# Varying a minibinder against a RelE/StbE toxin

The target is an archaeal addiction module toxin of the RelE/StbE family.

Target sequence: MSRPLDSVRREYASTTEFERQFKKLTKKDRALRDRLLRKINQILSDPEIGEPKSHALRHIRGSHVDPYVIVYVFNGNTITFIYVDHHDATYKKAPYILAKYRL

Starting binder sequence: NRKGLKAVFVSDNKKLAKKYFSKFLANDGSVEDFVKEASEELEKIGYRLIYLGNSIHIVPEEEYEEVKKEVEEAYKASQ

Co-folded model of the target and the binder:
Amino acid sequence: MSRPLDSVRREYASTTEFERQFKKLTKKDRALRDRLLRKINQILSDPEIGEPKSHALRHIRGSHVDPYVIVYVFNGNTITFIYVDHHDATYKKAPYILAKYRL
Amino acid sequence: NRKGLKAVFVSDNKKLAKKYFSKFLANDGSVEDFVKEASEELEKIGYRLIYLGNSIHIVPEEEYEEVKKEVEEAYKASQ
Repeated sequence: MSRPLDSVRREYASTTEFERQFKKLTKKDRALRDRLLRKINQILSDPEIGEPKSHALRHIRGSHVDPYVIVYVFNGNTITFIYVDHHDATYKKAPYILAKYRL
Repeated sequence: NRKGLKAVFVSDNKKLAKKYFSKFLANDGSVEDFVKEASEELEKIGYRLIYLGNSIHIVPEEEYEEVKKEVEEAYKASQ
């Protein structure tokens, strides 16, 4: 039996930097881990919820989980989580991560 | 391309893809243990997991052999 016609193939990815930072921030803070995972799931369901950023960081979106921001790119069917940290640290690091992975 | 990314999840079933991507990010153990456990869970609901390189595909059982061949050929072509 064929799958439902409304199935849409989607790709979900993360950078090594995002995973390391996520684990570092959440290692001893279960409440923060839950808050971050809830936001990640919101992004996965509706990747346009993040605020688009300046032209220098084209295609980058940020979504807040105070005091942190999750930065990701959404390009057609692909969502890639780039980094998570405090606001200034995240936006300082994100361009280098994008360049490293040619995103 | 996707070279250098930590993990790439691909599936026609967005609910399953989102679920297991979230579980992968939260995984404190080895990737091998994650894949084994996820595969066992998925098989109970008629899905198979294909892990190759940095990609994970979640596909219906009836598509497994076809998709596995496609994934293997794409991986070889990318080497």

Every structure described here, and every gain, loss or tie in binding, was computed rather than measured.

## 1. K18Y

The first edit put tyrosine in place of K18, a lysine in the binder's first helix that lay against the target's Y12 and L44 and hydrogen-bonded to its S45. Set against the starting design, which served as the baseline, the K18Y variant was predicted to be an equivalent binder.

The ring rested on target residues N41, L44 and S45, but the hydrogen bond was gone. One set of modest contacts had probably been traded for another, and the lysine stayed.

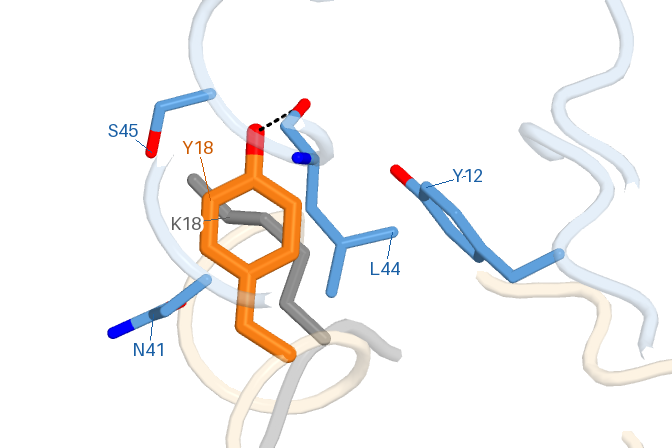
K18Y beside target residues Y12, N41, L44 and S45, with the old side chain in gray, the new one in orange and the target's residues in blue. Dashes in these pictures mark polar contacts in a single prediction; the text follows the consensus of the predictions, so the two can differ.

## 2. S22L

One turn along the same helix, binder residue S22 made a hydrogen bond to the target's N41. Applied to this binder, S22L was predicted to be highly beneficial for binding.

Leucine settled against the target's I40, N41 and L44. Serine is too small and polar to cover that largely hydrophobic patch, so burying it likely outweighed losing both the hydrogen bond and a salt bridge from binder D28 to target K23. This variant became the baseline.

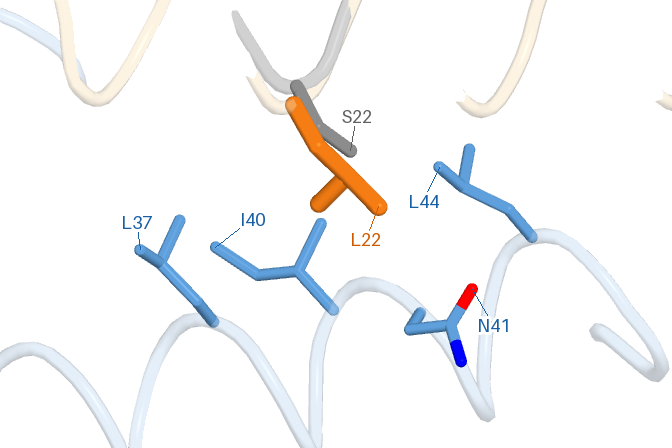
S22L with target residues L37, I40, N41 and L44.

## 3. E66W

E66W placed tryptophan in the binder's third helix, where the glutamate had no lasting contact with the target. Computed binding was essentially unaltered.

Even this large side chain only grazed the target's R9, presumably burying too little surface to matter. The edit was not kept.

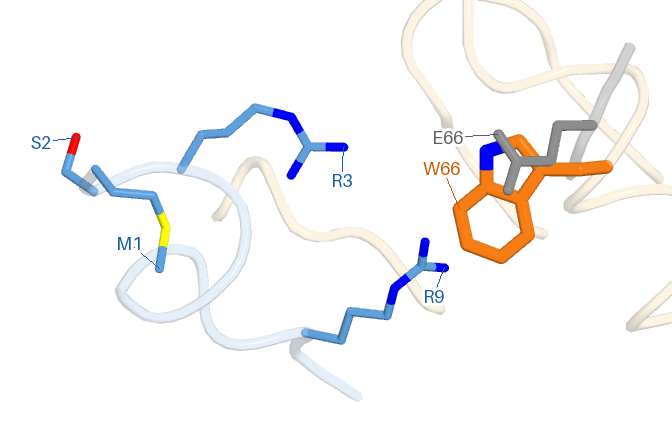
E66W with target residues M1, S2, R3 and R9.

## 4. K3L

K3, in the loop at the binder's N-terminus, only brushed the target's Y101. With K3L in place, the modelled binder appeared to match the baseline.

Leucine found no regular partner. Nearby, binder A7 gained a backbone hydrogen bond with target S14 while binder G4 lost one with target T16, shifts that may have offset each other. The baseline kept K3.

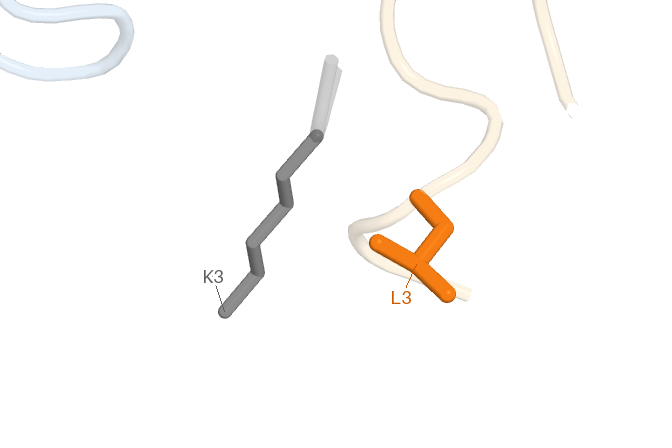
K3L, with no target residue close enough to be drawn.

## 5. L22F

L22F put an aromatic ring where the binder's leucine met the target's I40, N41 and L44. Compared with the baseline, this variant was predicted to be a weaker binder.

Phenylalanine touched the same residues and reached target L37 as well. Among other shifts, however, the backbones of binder G4 and N27 lost hydrogen bonds to target T16 and K23, respectively. The patch seems to reward a hydrophobic side chain of suitable shape, and a rigid ring may fit less comfortably despite reaching further. Leucine stayed.

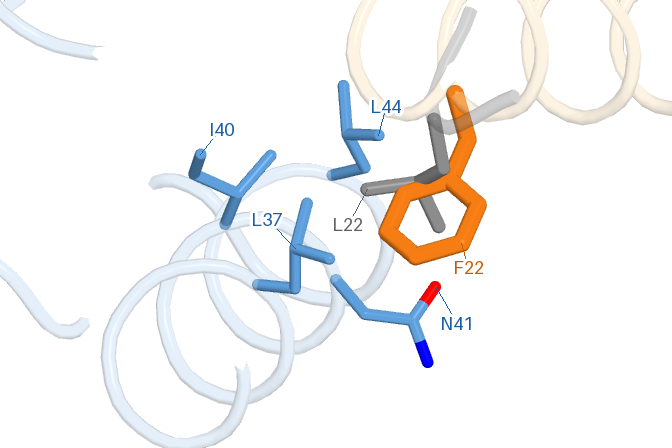
L22F with target residues L37, I40, N41 and L44.

## 6. L25I

L25, in the binder's first helix, leaned on the target's I40. The edit L25I, which moves the side chain's branch point closer to the backbone, was predicted to be neutral for binding.

Isoleucine met the target's E19 and F22 instead, and binder A26 came up against target L37. The packing seems to have been redistributed without improving, so L25 remained.

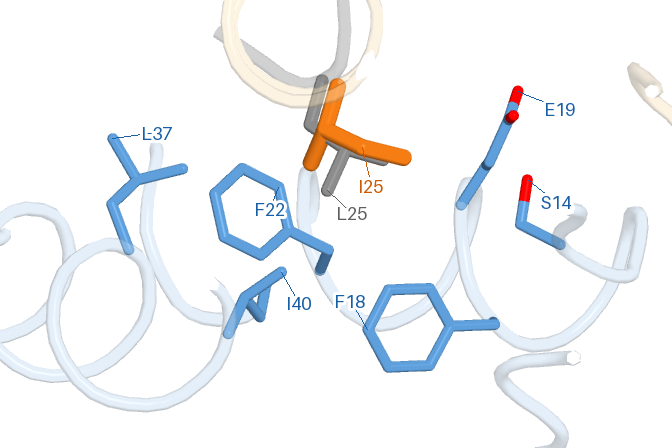
L25I with target residues S14, F18, E19, F22, L37 and I40.

## 7. F24R

The neighboring binder residue, F24, made only glancing contact with the target's E19. For F24R, the computed result was about the same binding as before.

Arginine ended up near the target's K23, another positive charge, while binder E63 gained a salt bridge to target R3 elsewhere. Any repulsion was apparently mild or compensated. The edit was set aside.

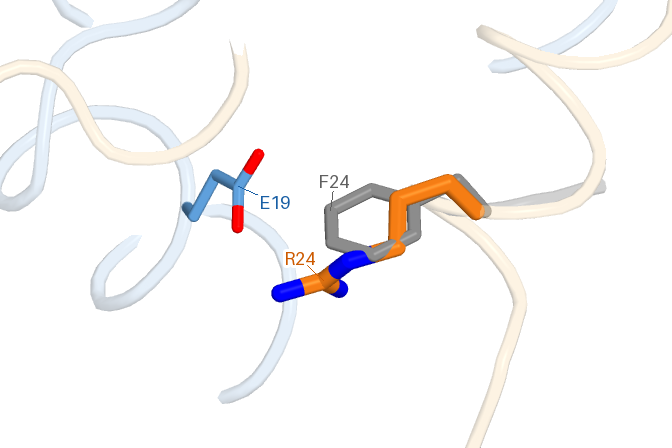
F24R with target residue E19.

## 8. A26W

A26, at the end of the binder's first helix, hydrogen-bonded through its backbone to the target's R33. Carrying A26W, the binder was predicted to underperform the baseline.

Tryptophan lay across target R33 and L37, but the hydrogen bond to R33 was no longer seen, nor was the backbone pairing of binder G4 with target T16. A bulky, uncharged ring may be a poor partner for this positively charged spot. The baseline was unchanged.

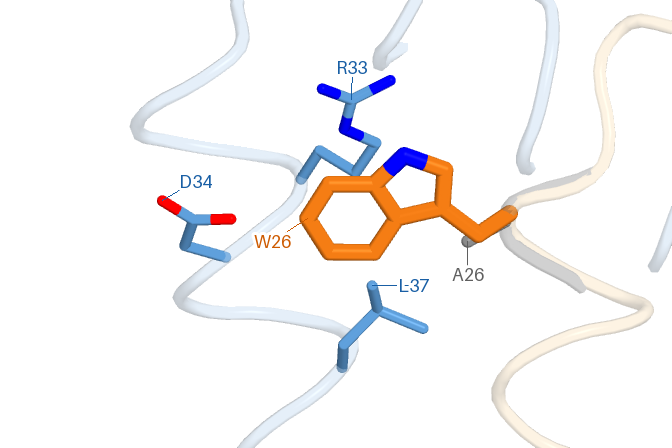
A26W with target residues R33, D34 and L37.

## 9. G4E

G4E added an acidic side chain to the binder's N-terminal loop, where the glycine backbone hydrogen-bonded with the target's T16. The variant was modelled as an equivalent binder to the baseline.

Glutamate gave up that bonding and only skimmed target Y101, while binder L5 settled against the same tyrosine. The loop may have several similarly useful ways to lie on the target. Glycine was retained.

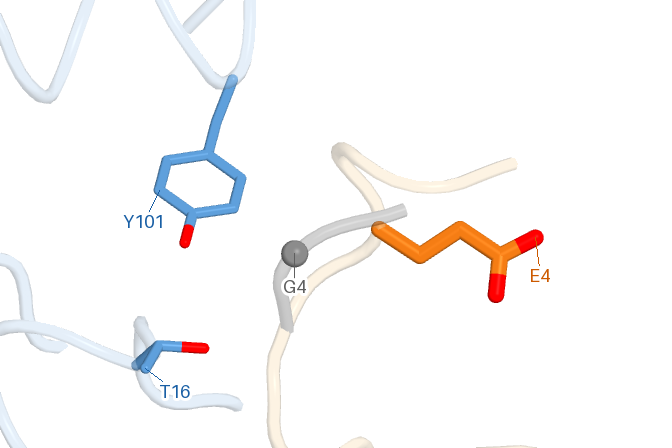
G4E with target residues T16 and Y101.

## 10. R2F

In the same loop, binder R2 formed a salt bridge with the target's E11. Introducing R2F was predicted to have a neutral effect on binding.

Phenylalanine rested against that glutamate without the charge pairing, and nearby backbone hydrogen bonds reshuffled. Salt bridges on flexible loops often contribute little, since water competes for both charges, which could explain the tie. The edit was not carried forward.

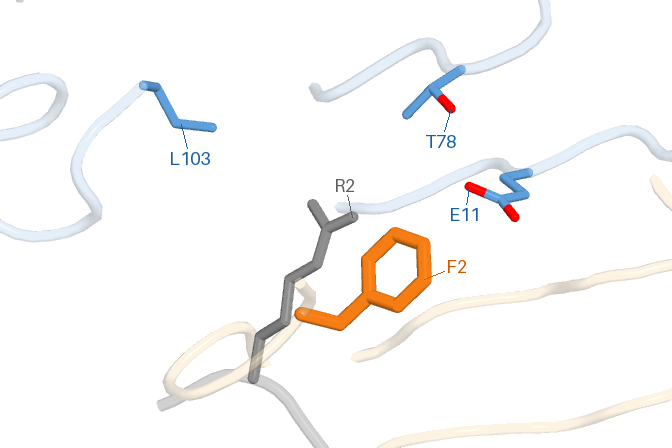
R2F with target residues E11, T78 and L103.

## 11. A26D

A26D returned to the end of the binder's first helix, where alanine held the target's R33 through a backbone hydrogen bond. The computed outcome was tighter binding.

Aspartate preserved that bond, added salt bridges to target R30 and R33, and touched target L37. Binder D28 also regained its salt bridge with target K23. Unlike tryptophan, a short acidic side chain complements the arginines while taking up little room, which likely accounts for the gain. The new baseline carried S22L and A26D.

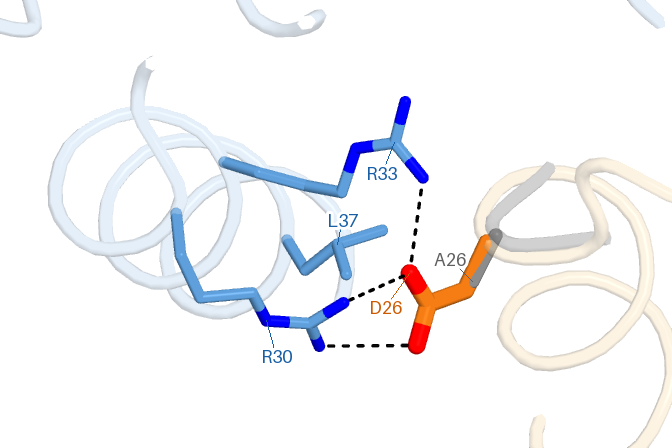
A26D with target residues R30, R33 and L37.

## 12. F9V

F9 sat in the binder's first strand, its backbone hydrogen-bonded to that of the target's Y12. With F9V in place, the binder appeared to equal the baseline in predicted binding.

Valine maintained the same bond. Strand pairing runs through main-chain atoms and valine suits strands well, so the ring was probably dispensable for binding. With no clear gain, F9 stayed.

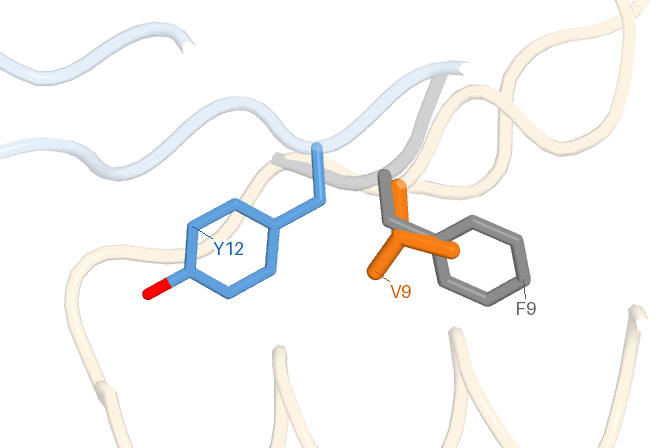
F9V with target residue Y12.

## 13. A17W

A17, in the binder's first helix, rested against the target's Y12. Set against the baseline, the A17W variant was predicted to be a far weaker binder.

Tryptophan contacted target R10 as well as Y12, and binder G4 lost a hydrogen bond to target T16. Those changes alone do not explain so large a drop. Possibly the double ring was too big for the space between the helix and the target's strand. The edit was dropped.

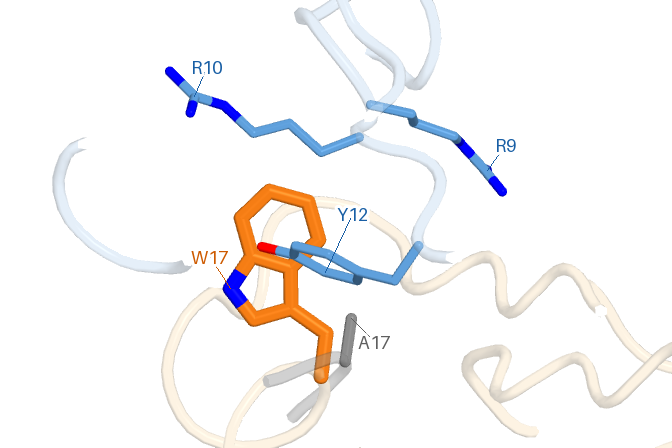
A17W with target residues R9, R10 and Y12.

## 14. A17L

A17L replaced the same binder alanine, next to the target's Y12, with leucine. This edit was predicted to be beneficial for binding.

Leucine reached target R10 and Y12, just as tryptophan had. In addition, binder V8 met target E11, and binder K14 hydrogen-bonded to the backbone of target S45. Since the same partners gave opposite outcomes, fit is the likely difference: leucine may fill space that alanine leaves empty without crowding it. A17L joined S22L and A26D in the baseline.

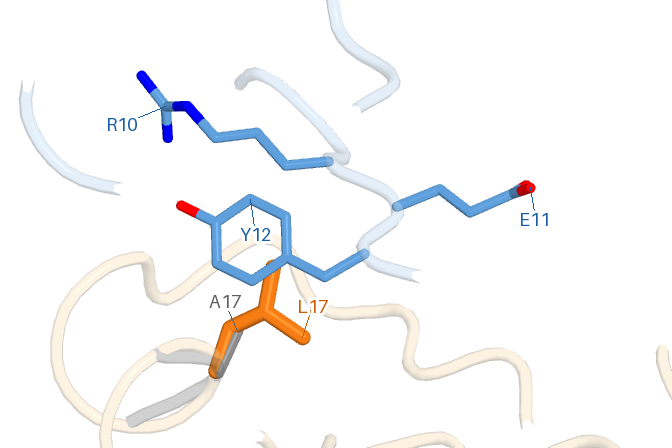
A17L with target residues R10, E11 and Y12.

## 15. E62Y

E62, in the binder's third helix, was only just in reach of the target's M1. Binding computed for E62Y was effectively unchanged.

Tyrosine made fuller contact with that methionine, but chain ends tend to be mobile, and leaning on one probably offers little. The glutamate was kept.

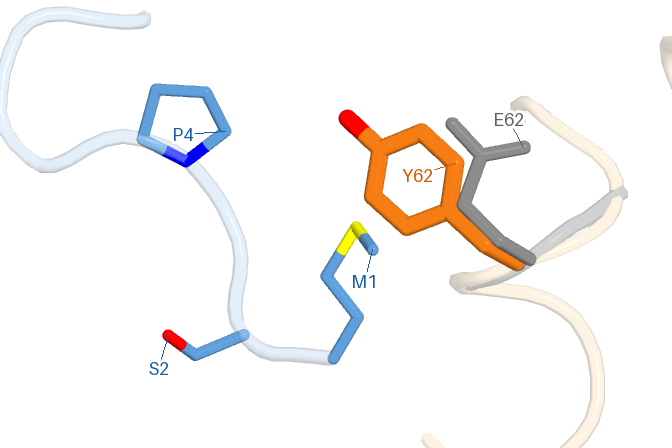
E62Y with target residues M1, S2 and P4.

## 16. L17F

L17F swapped phenylalanine for the binder leucine that lay against the target's R10 and Y12. With this edit, the modelled binder fell far short of the baseline.

The ring scarcely reached target Y12, and the strand pairing frayed: binder F9 and S11 lost their backbone hydrogen bonds to target Y12 and R10, respectively. Together with the tryptophan result, this suggests that aromatic side chains are too bulky or rigid here, in this case perhaps prying the strands apart. Leucine stayed.

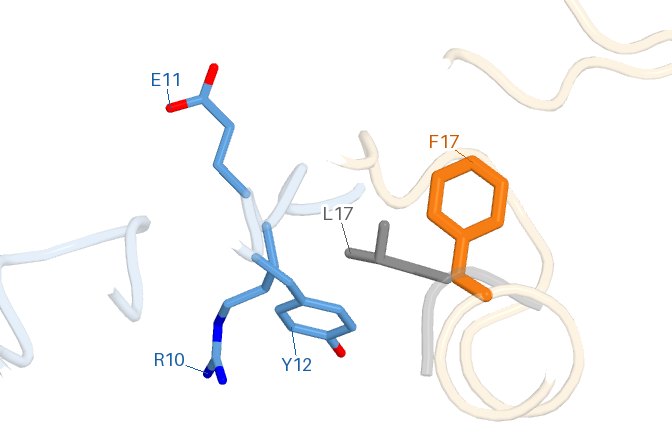
L17F with target residues R10, E11 and Y12.

## 17. E66D

E66D shortened a glutamate in the binder's third helix that had no consistent target partner. Relative to the baseline, the variant was predicted to be an equivalent binder.

Aspartate did not engage the target either. Keeping the same charge outside the interface presumably changed very little, and the baseline stood.

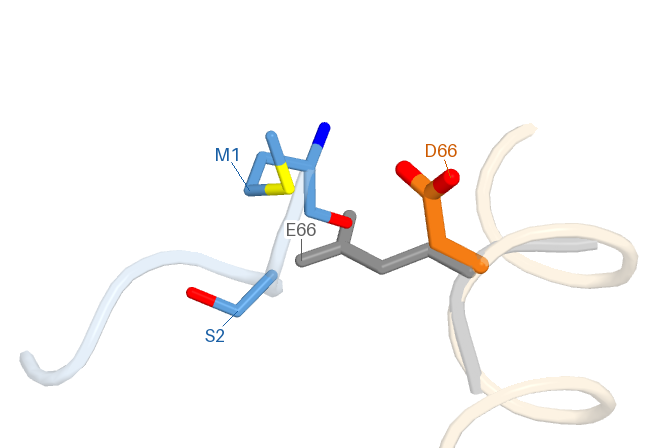
E66D with target residues M1 and S2.

## 18. E66L

E66L exchanged the same unengaged binder glutamate for a hydrophobic side chain. The edit was predicted to be neutral for binding.

Leucine also formed no persistent contact and was not kept. With tryptophan, aspartate and leucine all tying, this position seems too peripheral for its chemistry to count.

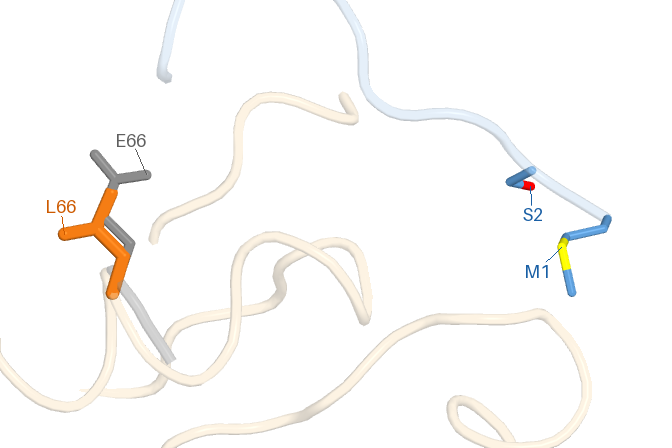
E66L with target residues M1 and S2.

## 19. S11E

S11, at the end of the binder's first strand, paired backbone to backbone with the target's R10. For S11E, the computed result was much weaker binding.

Glutamate lost that bond and merely brushed target R9. The losses extended to the binder's N-terminal loop, where R2, G4 and L5 gave up contacts with target E11, T16 and T15, respectively. Although nearby target arginines might seem to invite an acid, the longer, charged side chain probably could not be accommodated with the strand fully paired. Serine was retained.

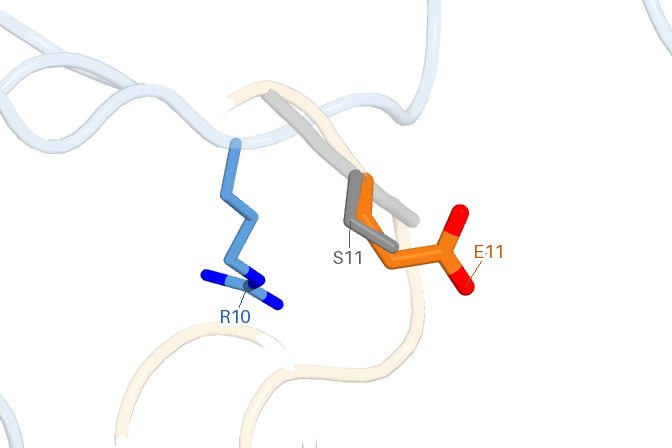
S11E with target residue R10.

## The best design and what the target wants

The best design combined A17L, S22L and A26D, and was predicted to bind far better than the starting one.

Final binder sequence: NRKGLKAVFVSDNKKLLKKYFLKFLDNDGSVEDFVKEASEELEKIGYRLIYLGNSIHIVPEEEYEEVKKEVEEAYKASQ

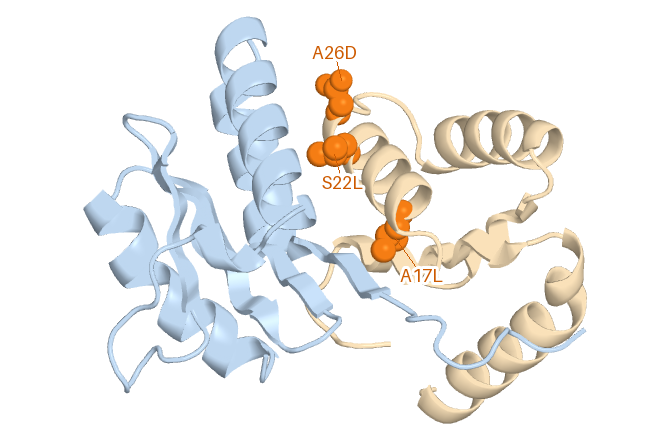
The final complex, with the target in pale blue, the binder in pale orange and the side chains that differ from the start as orange spheres.

The predictions favor a binder that pairs a strand with the target and lays a helix alongside it. In the confidently modelled final interface, the backbones of binder K6, A7, F9 and S11 bonded to the target strand running from R10 to S14. Valine was tolerated at binder position 9, but position 11 favored the small serine over glutamate.

On the binder's helix, the predictions favor leucine at 17, against target R10 and Y12, and leucine at 22, against target I40, N41 and L44. Binder F21, which was never varied, and L25, where isoleucine did about as well, completed the hydrophobic face. At the end of the helix, the preference turns to negative charge: binder D26 paired with target R30 and R33, supported by binder D28 reaching target K23 and R33.

The substitutions to avoid, by these predictions, are large aromatics at binder positions 17, 22 and 26 and glutamate at 11. Edits at 18 and 24, in the N-terminal loop and in the third helix made little difference. The modelled target responds best to medium-sized hydrophobic side chains along the helix, a short acid at its end and strand pairing left intact.